Mutating an antibody against a nucleotidyltransferase domain

The target is a polymerase beta nucleotidyltransferase domain-containing protein from Actinomycetes: MGPHLIVSNAFADVANIDLLLIFGSWAARYHGQPGPPPNDLDILAVGNPDRAAVYQAADKVQELTGMPVNPVIASQERWNDDNDPLMTEIRSSPRVEVSRS

The starting antibody Fv, numbered sequentially along each chain: VH: QVQLQQSGPRLVRPSQTLSLTCAISGDSVSSSSYAWSWIRQSPSRGLEWLGRTYYRSSWRNDYAVSVKSRITVNPDTSRNQFTLQLNSVTPEDTALYYCARSGRLYKYRIPNYFEYWGQGTLVTVSS VL: QSALTQPASVSGSPGQSITISCTGTSSVIGFFDDVNWYQQHPDKAPKVLLYEVDIRPSGVSSRFSGSKSGNTASLTISGLQAEDQADYHCSSALSDSEIVFGGGTKLTVL

Modelled complex:
């Protein structure tokens, strides 16, 4: 089972996520950009989820994939903030949107 | 079951180096998932974070500004422990010293809380 | 002198709810969602009660809850019990690489 499907299953019961995506080098390789194999899995949850639930889901993904998992939680306001360097970088880079159903 | 066991001398003379050791069981000091800190407590200053070591691509250290010129925190991976060295001590360094493990480190988040603590070592600096 | 200010003492009777405040200055960069709370009984190491304002670790009673408003975080203890008599400390980030504690609050259970 690929990492994005594992993410989908692990986050399936986390309420109040408006957008769930994988970014960083894994997403770049998934879309065919050349580079080294990814060493970790960068995940963005946009919304107002329970923070403990997000951390628990991320830990489950790490257990199942054996890859370090790096969650980021951002409000819709932060996600849309053109002055936020991380959100701007994510929006301009390869991403894999993860279905939660 | 993570446990942190402290050891080291309890009396240090002024101008000498305070050295303490924290032995880890149930976890690895070289884990990239955690940071390893020293914290002290005194009646005049309360709890005071001193510094930490952690592995992220390489070993890294962060030190409190108040002690940065005198402190070293080192891992010892062969013995699964980490150490505190505080140089040039004065009676103001008299305190109860704790080692502690942080919460889970993530690439985009370094936690500011401590899940496991050692028992504490009262170190007196006096002539 | 601490960037985090707590009252020196608070008291309450068994069964009551009490609240302990932790007020940060604008220079405390982690204060928005990075406030942590510890309980410390005499001669014991601190024990984390809450992290990131209101997240309760496994094994911590649901009688402990956290909140924040503006630059002030609050620890609330409901159904006060004799064993809650202890010192309580808040902490947060002072910078990306430095951690600060509040001065501590002594809770007396009457």
């Amino acid at each position: 089972m690929g990492p994005h499907l594992i993410v989908s299953n692990a986050f399936a019961d986390v309420a109040n996520i408006d957008l769930l995506l994988i970014f960083g080098s894994w997403a770049a390789r998934y879309h065919g950009q050349p580079g080294p194999p990814p060493n970790d899995l960068d995940i963005l949850a946009v919304g107002n989820p329970d923070r403990a639930a997000v951390y628990q889901a991320a830990d489950k993904v790490q257990e199942l994939t054996g890859m370090p998992v790096n969650p980021v939680i951002a409000s819709q306001e932060r996600w849309n903030d053109d002055n936020d360097p991380l959100m701007t970088e994510i929006r301009s880079s390869p991403r894999v949107e993860v279905s939660r159903s | 079951q993570v446990q942190l066991q402290q050891s080291g001398p309890r009396l240090v003379r002024p101008s000498q180096t305070l050295s303490l050791t924290c032995a880890i069981s149930g976890d690895s000091v070289s884990s990239s998932s955690y940071a390893w800190s020293w914290i002290r407590q005194s009646p005049s200053r309360g709890l005071e974070w001193l510094g930490r070591t952690y592995y992220r691509s390489s070993w890294r250290n962060d030190y409190a500004v108040s002690v940065k010129s005198r402190i070293t925190v080192n891992p010892d991976t062969s013995r699964n422990q980490f150490t505190l060295q505080l140089n040039s001590v004065t009676p103001e360094d008299t305190a109860l010293y704790y080692c502690a493990r942080s919460g889970r480190l993530y690439k985009y988040r370094i936690p500011n809380y401590f899940e496991y603590w050692g028992q504490g070592t009262l170190v007196t600096v006096s002539s | 002198q601490s960037a985090l200010t707590q009252p020196a003492s608070v008291s309450g009777s068994p069964g009551q709810s009490i609240t302990i405040s932790c007020t940060g200055t604008s220079s405390v960069i982690g204060f928005f969602d990075d406030v942590n709370w510890y309980q410390q009984h005499p001669d014991k190491a601190p024990k984390v009660l809450l992290y990131e304002v209101d997240i309760r670790p496994s094994g911590v009673s649901s009688r402990f809850s956290g909140s924040k408003s503006g630059n002030t975080a609050s620890l609330t203890i409901s159904g006060l019990q004799a064993e809650d008599q202890a010192d309580y400390h808040c902490s947060s980030a002072l910078s990306d690489s430095e951690i600060v504690f509040g001065g501590g609050t002594k809770l007396t259970v009457l």

However plausible they seem, the structures and binding effects described here are computed, not measured.

Trial 1. Q: What does tryptophan in place of VH Arg109, in CDR-H3, do? A: It ranks far lower than the starting design, which remains the reference, our best design so far. Arginine only grazes target Tyr55, yet the mutant cannot be placed reliably on the target. So light a contact does not explain the drop, though a bulky, rigid ring may fit poorly here.

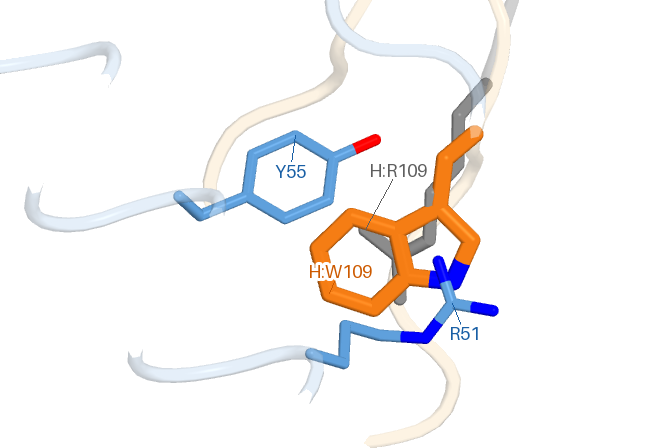
Tryptophan (orange) in place of VH Arg109 (gray), with target Arg51 and Tyr55 (blue). Only one of the repeated predictions is pictured each time, with dashes for its possible hydrogen bonds; the text goes by what most predictions agree on, which may be fewer bonds.

Trial 2. Q: What about serine in place of VH Lys107 and tyrosine in place of VH Arg109, both in CDR-H3? A: Predicted affinity falls sharply. Lysine forms salt bridges with target Asp40 and Asp42, and meets Asn70 through packing and a backbone hydrogen bond. Short, neutral serine cannot supply those bridges, but without a trustworthy model of the complex, neither mutation can be singled out.

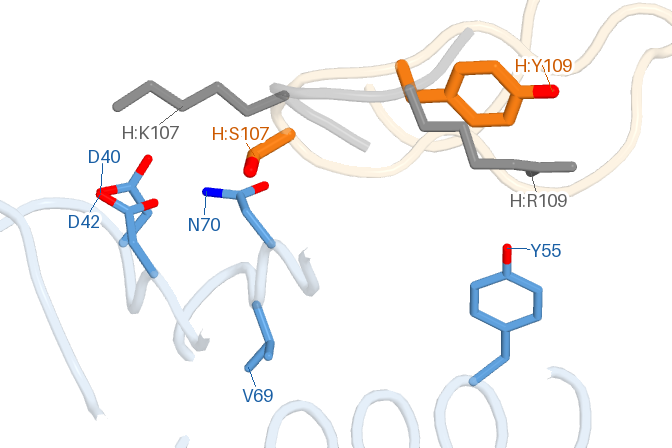
Serine and tyrosine in place of VH Lys107 and Arg109, overlaid on the reference pose with target Asp40, Asp42, Tyr55 and Asn70.

Trial 3. Q: Suppose we put arginine in place of VH Tyr108 in CDR-H3 and aspartate in place of VL Glu52 in CDR-L2? A: The pair ranks far worse, and its binding mode is uncertain. VH Tyr108 rests against target Phe23, Asp42, Asn70, Val72 and Leu86, a partly hydrophobic patch that probably suits a ring better than a charge. VL Glu52 pairs with target Arg51 and hydrogen-bonds to Tyr55, partners a shorter acid might miss. Either mutation could be responsible.

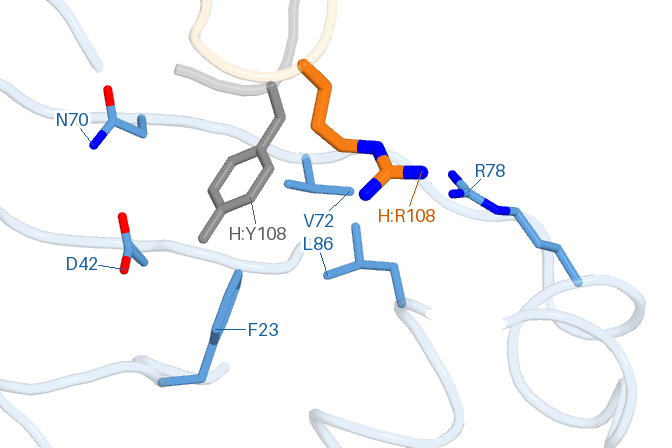
Arginine in place of VH Tyr108, overlaid on the reference pose with target Phe23, Asp42, Asn70, Val72 and Leu86.

Trial 4. Q: How does tyrosine in place of VH Arg104, in CDR-H3, fare? A: It is predicted to impair binding severely. Arginine reaches a target helix, making a salt bridge with Asp59 and a hydrogen bond to Gln62. Tyrosine gives no dependable complex, plausibly because it has no positive charge to offer the aspartate.

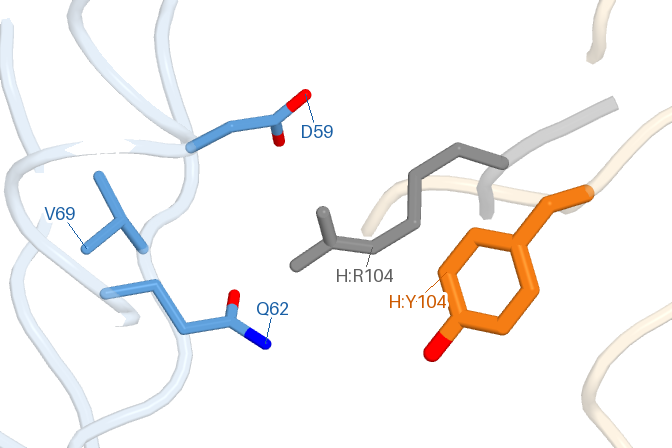
Tyrosine in place of VH Arg104, with target Asp59, Gln62 and Val69.

Trial 5. Q: What happens with tyrosine in place of VL Asp54, in CDR-L2? A: Predicted affinity rises, and this design becomes the reference. Aspartate has no lasting contact with the target, whereas tyrosine hydrogen-bonds to target Asp50 and the backbone of Arg51, and lies against Arg51. The gain probably comes from a longer, neutral side chain engaging a spot where Asp50 would repel another acid.

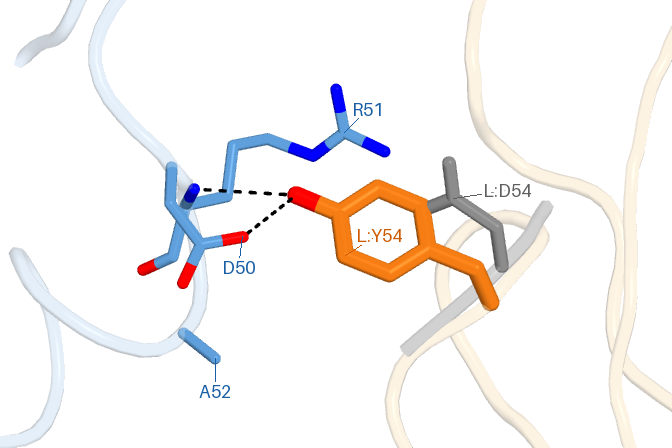
Tyrosine in place of VL Asp54, with target Asp50, Arg51 and Ala52.

Trial 6. Q: And histidine in place of VH Tyr106 with phenylalanine in place of VH Tyr108, both in CDR-H3? A: This ranks lower than the reference. Histidine keeps the packing against target Pro71 and adds a hydrogen bond to the backbone of Val69. Phenylalanine preserves the ring's contacts but, lacking a hydroxyl, loses the hydrogen bond to target Asp42 seen in the reference. VH Arg104 also lets go of target Asp59 and Gln62, so the cost may be partly indirect.

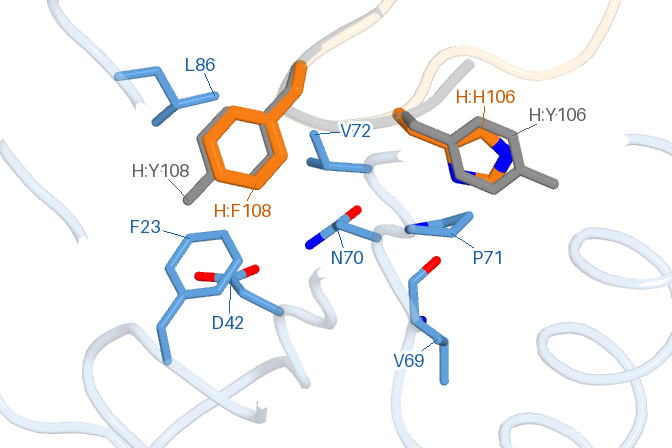
Histidine and phenylalanine in place of VH Tyr106 and Tyr108, with target Phe23, Asp42, Val69 and Pro71.

Trial 7. Q: What follows from histidine in place of VH Lys107 and asparagine in place of VH Tyr108? A: Predicted affinity falls steeply, and no convincing complex emerges. Mostly neutral histidine is probably a poor partner for target Asp40 and Asp42, while small, polar asparagine offers little to Phe23, Val72 and Leu86. The two effects cannot be separated.

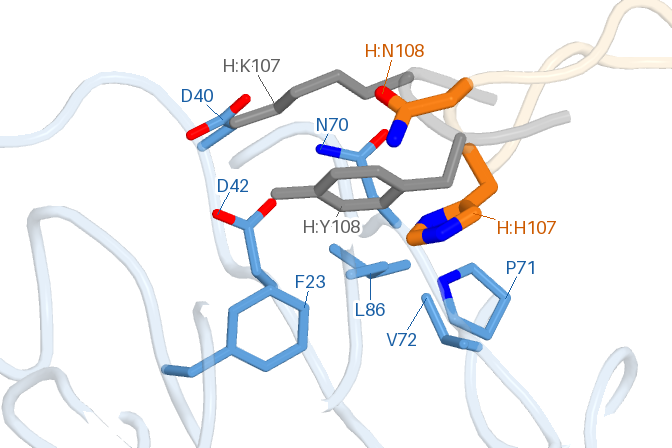
Histidine and asparagine in place of VH Lys107 and Tyr108, overlaid on the reference pose with target Phe23, Asp40, Asp42 and Leu86.

Trial 8. Q: What does serine in place of VH Lys107 do alone? A: It ranks far worse, with no reliable placement on the target. This mutation from trial 2 is thus damaging by itself, most likely because a short hydroxyl side chain cannot replace the salt bridges to target Asp40 and Asp42.

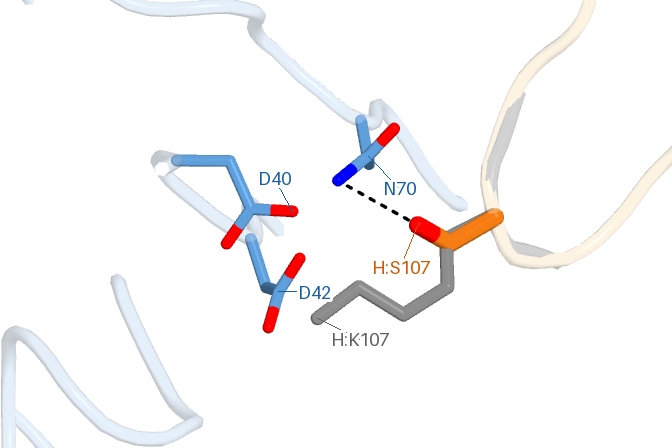
Serine in place of VH Lys107, with target Asp40, Asp42 and Asn70.

Trial 9. Q: How about histidine in place of VH Lys107 with phenylalanine in place of VL Ile55, in CDR-L2? A: Together they are predicted to impair binding greatly. Isoleucine sits against target Arg51, Ala52 and Tyr55, but the mutant model is too uncertain to show whether a ring fits there. Losing lysine's salt bridges could explain the whole drop, so phenylalanine's own effect stays unknown.

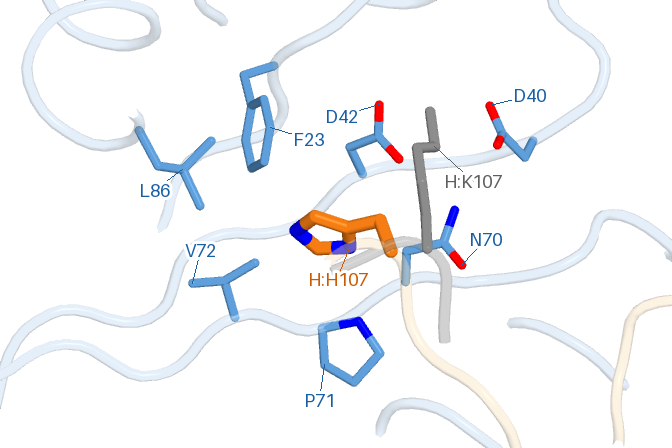
Histidine in place of VH Lys107, overlaid on the reference pose with target Asp40, Asp42 and Asn70.

Trial 10. Q: What comes of asparagine in place of VH Val29 in CDR-H1 and glutamate in place of VL Asp33 in CDR-L1? A: The pair ranks higher, and both mutations join VL Tyr54 in the reference. Neither new residue steadily touches the target, and the salt bridge from VL Asp33 to target Arg51 disappears. Elsewhere, VH Arg104 gains packing against target Gln62 and a hydrogen bond to the Val69 backbone, and VH Tyr106 settles against target Tyr55. Hydrogen bonds are lost from VH Tyr108 to target Asp42 and from VL Glu52 to target Arg51 and Tyr55. The loops may seat differently, but these mixed changes do not clearly explain the gain or credit either mutation.

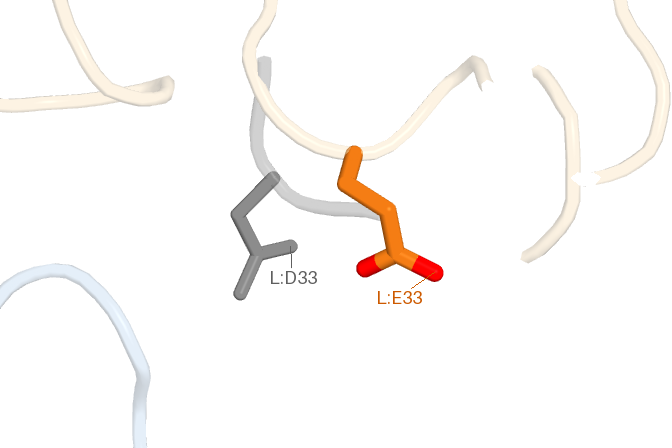
Glutamate in place of VL Asp33, with the earlier binder overlaid on the new pose and no target residue near enough to draw.

Trial 11. Q: Where does tyrosine in place of VH Arg109 rank on its own? A: It ranks worse than the reference. Arginine now lies against target Arg51 and Tyr55, despite sharing a positive charge with Arg51. Tyrosine keeps that packing and removes the like charge, while VH Arg104 loses its packing against target Gln62. The contacts explain little, but both aromatic replacements suggest that a flexible side chain suits this position.

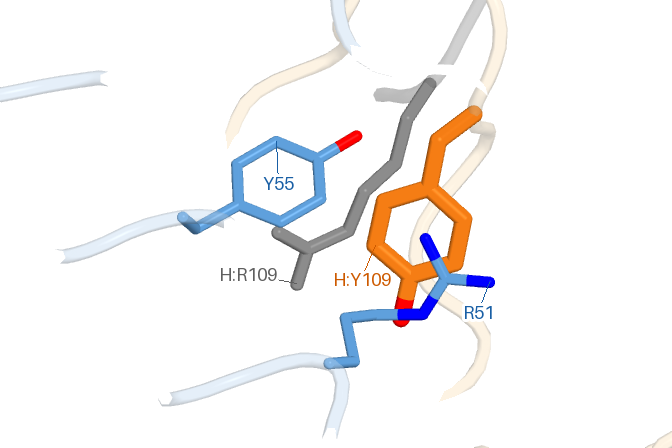
Tyrosine in place of VH Arg109, with target Arg51 and Tyr55.

Trial 12. Q: What is the effect of phenylalanine in place of VL Glu52? A: Predicted affinity is about unchanged, and the reference keeps glutamate. The salt bridge to target Arg51 gives way to packing against Ala52 and Tyr55 on the same helix. Nonpolar contact apparently makes up for the lost charge pair.

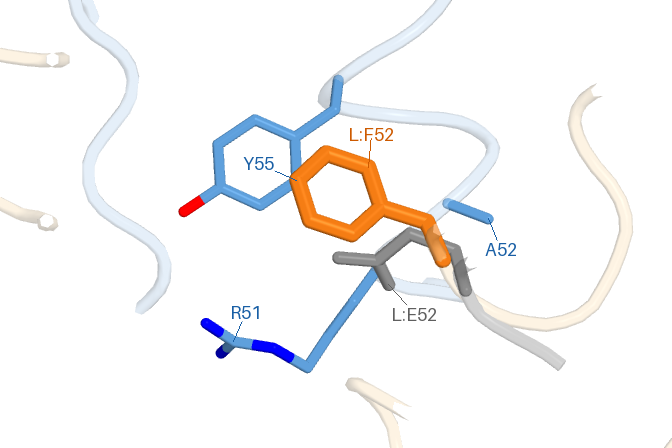
Phenylalanine in place of VL Glu52, with target Arg51, Ala52 and Tyr55.

Trial 13. Q: Suppose we put arginine in place of VH Tyr106? A: The design ranks far lower and has no well-defined bound position. In the reference, tyrosine contacts target Tyr55 and Pro71 and hydrogen-bonds to Asp59. Arginine could in principle pair with that acid, but the neighbouring target rings seem to prefer an aromatic partner.

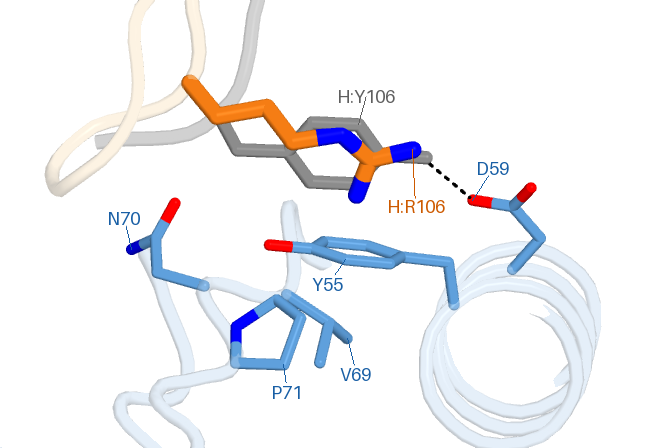
Arginine in place of VH Tyr106, with target Tyr55, Asp59 and Pro71.

Trial 14. Q: How does leucine in place of VH Arg104 fare? A: Predicted affinity falls a long way, leaving the complex uncertain. Leucine can make neither the salt bridge to target Asp59 nor the hydrogen bonds to Gln62 and the Val69 backbone. As with tyrosine in trial 4, bulk appears to be no substitute for arginine's charged, hydrogen-bonding tip.

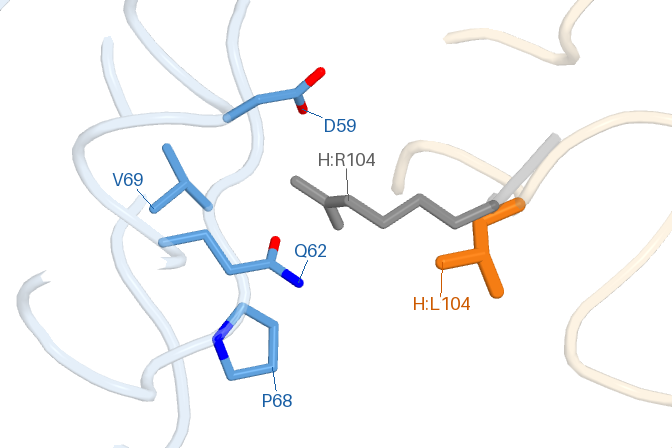
Leucine in place of VH Arg104, with target Asp59, Gln62, Pro68 and Val69.

Trial 15. Q: And leucine in place of VH Lys107? A: It is predicted to impair binding heavily, and yields no credible complex. Leucine mimics lysine's hydrocarbon stem but lacks the amine that pairs with target Asp40 and Asp42. Together with the serine and histidine designs, this points to a need for positive charge.

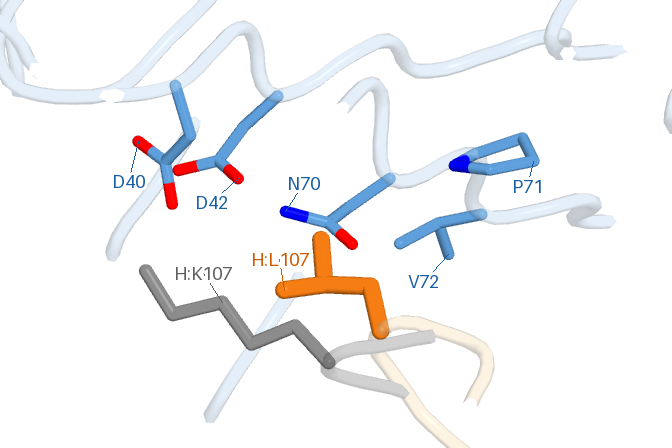
Leucine in place of VH Lys107, overlaid on the reference pose with target Asp40, Asp42 and Asn70.

The best design, from trial 10, carries VH Asn29, VL Glu33 and VL Tyr54, and ranks far better than the start: VH: QVQLQQSGPRLVRPSQTLSLTCAISGDSNSSSSYAWSWIRQSPSRGLEWLGRTYYRSSWRNDYAVSVKSRITVNPDTSRNQFTLQLNSVTPEDTALYYCARSGRLYKYRIPNYFEYWGQGTLVTVSS VL: QSALTQPASVSGSPGQSITISCTGTSSVIGFFEDVNWYQQHPDKAPKVLLYEVYIRPSGVSSRFSGSKSGNTASLTISGLQAEDQADYHCSSALSDSEIVFGGGTKLTVL

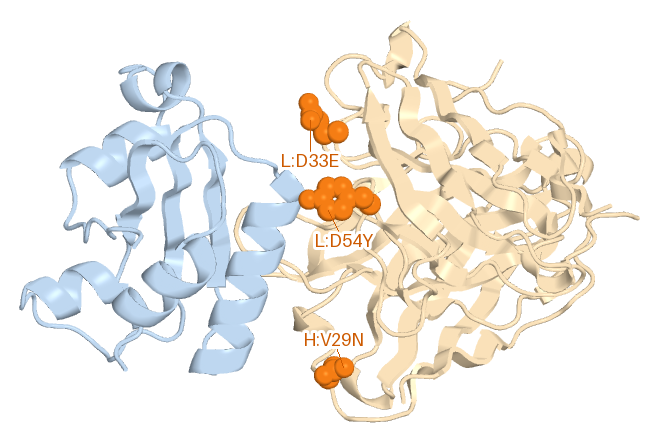
The final complex, with the target pale blue, the binder pale orange and the side chains that differ from the start as orange spheres.

What does this target want from a binder? The final interface is modelled with moderate confidence, and the predictions favor a CDR-H3 that combines positive charges with aromatic rings. VH Arg104 meets target Asp59, and VH Lys107 meets target Asp40 and Asp42. VH Tyr106 covers target Tyr55 and Pro71, while VH Tyr108 covers target Phe23, Val72 and Leu86. In VL, the predictions favor Tyr54 beside target Asp50 and accept either glutamate or phenylalanine at position 52. VH Asn29 and VL Glu33 are supported only as a pair.

The predictions argue against removing the charge at VH 104 or 107, putting arginine at VH 106, or putting an aromatic ring at VH 109. Replacing VH Tyr108 also looks unfavorable, though that evidence comes only from paired mutations.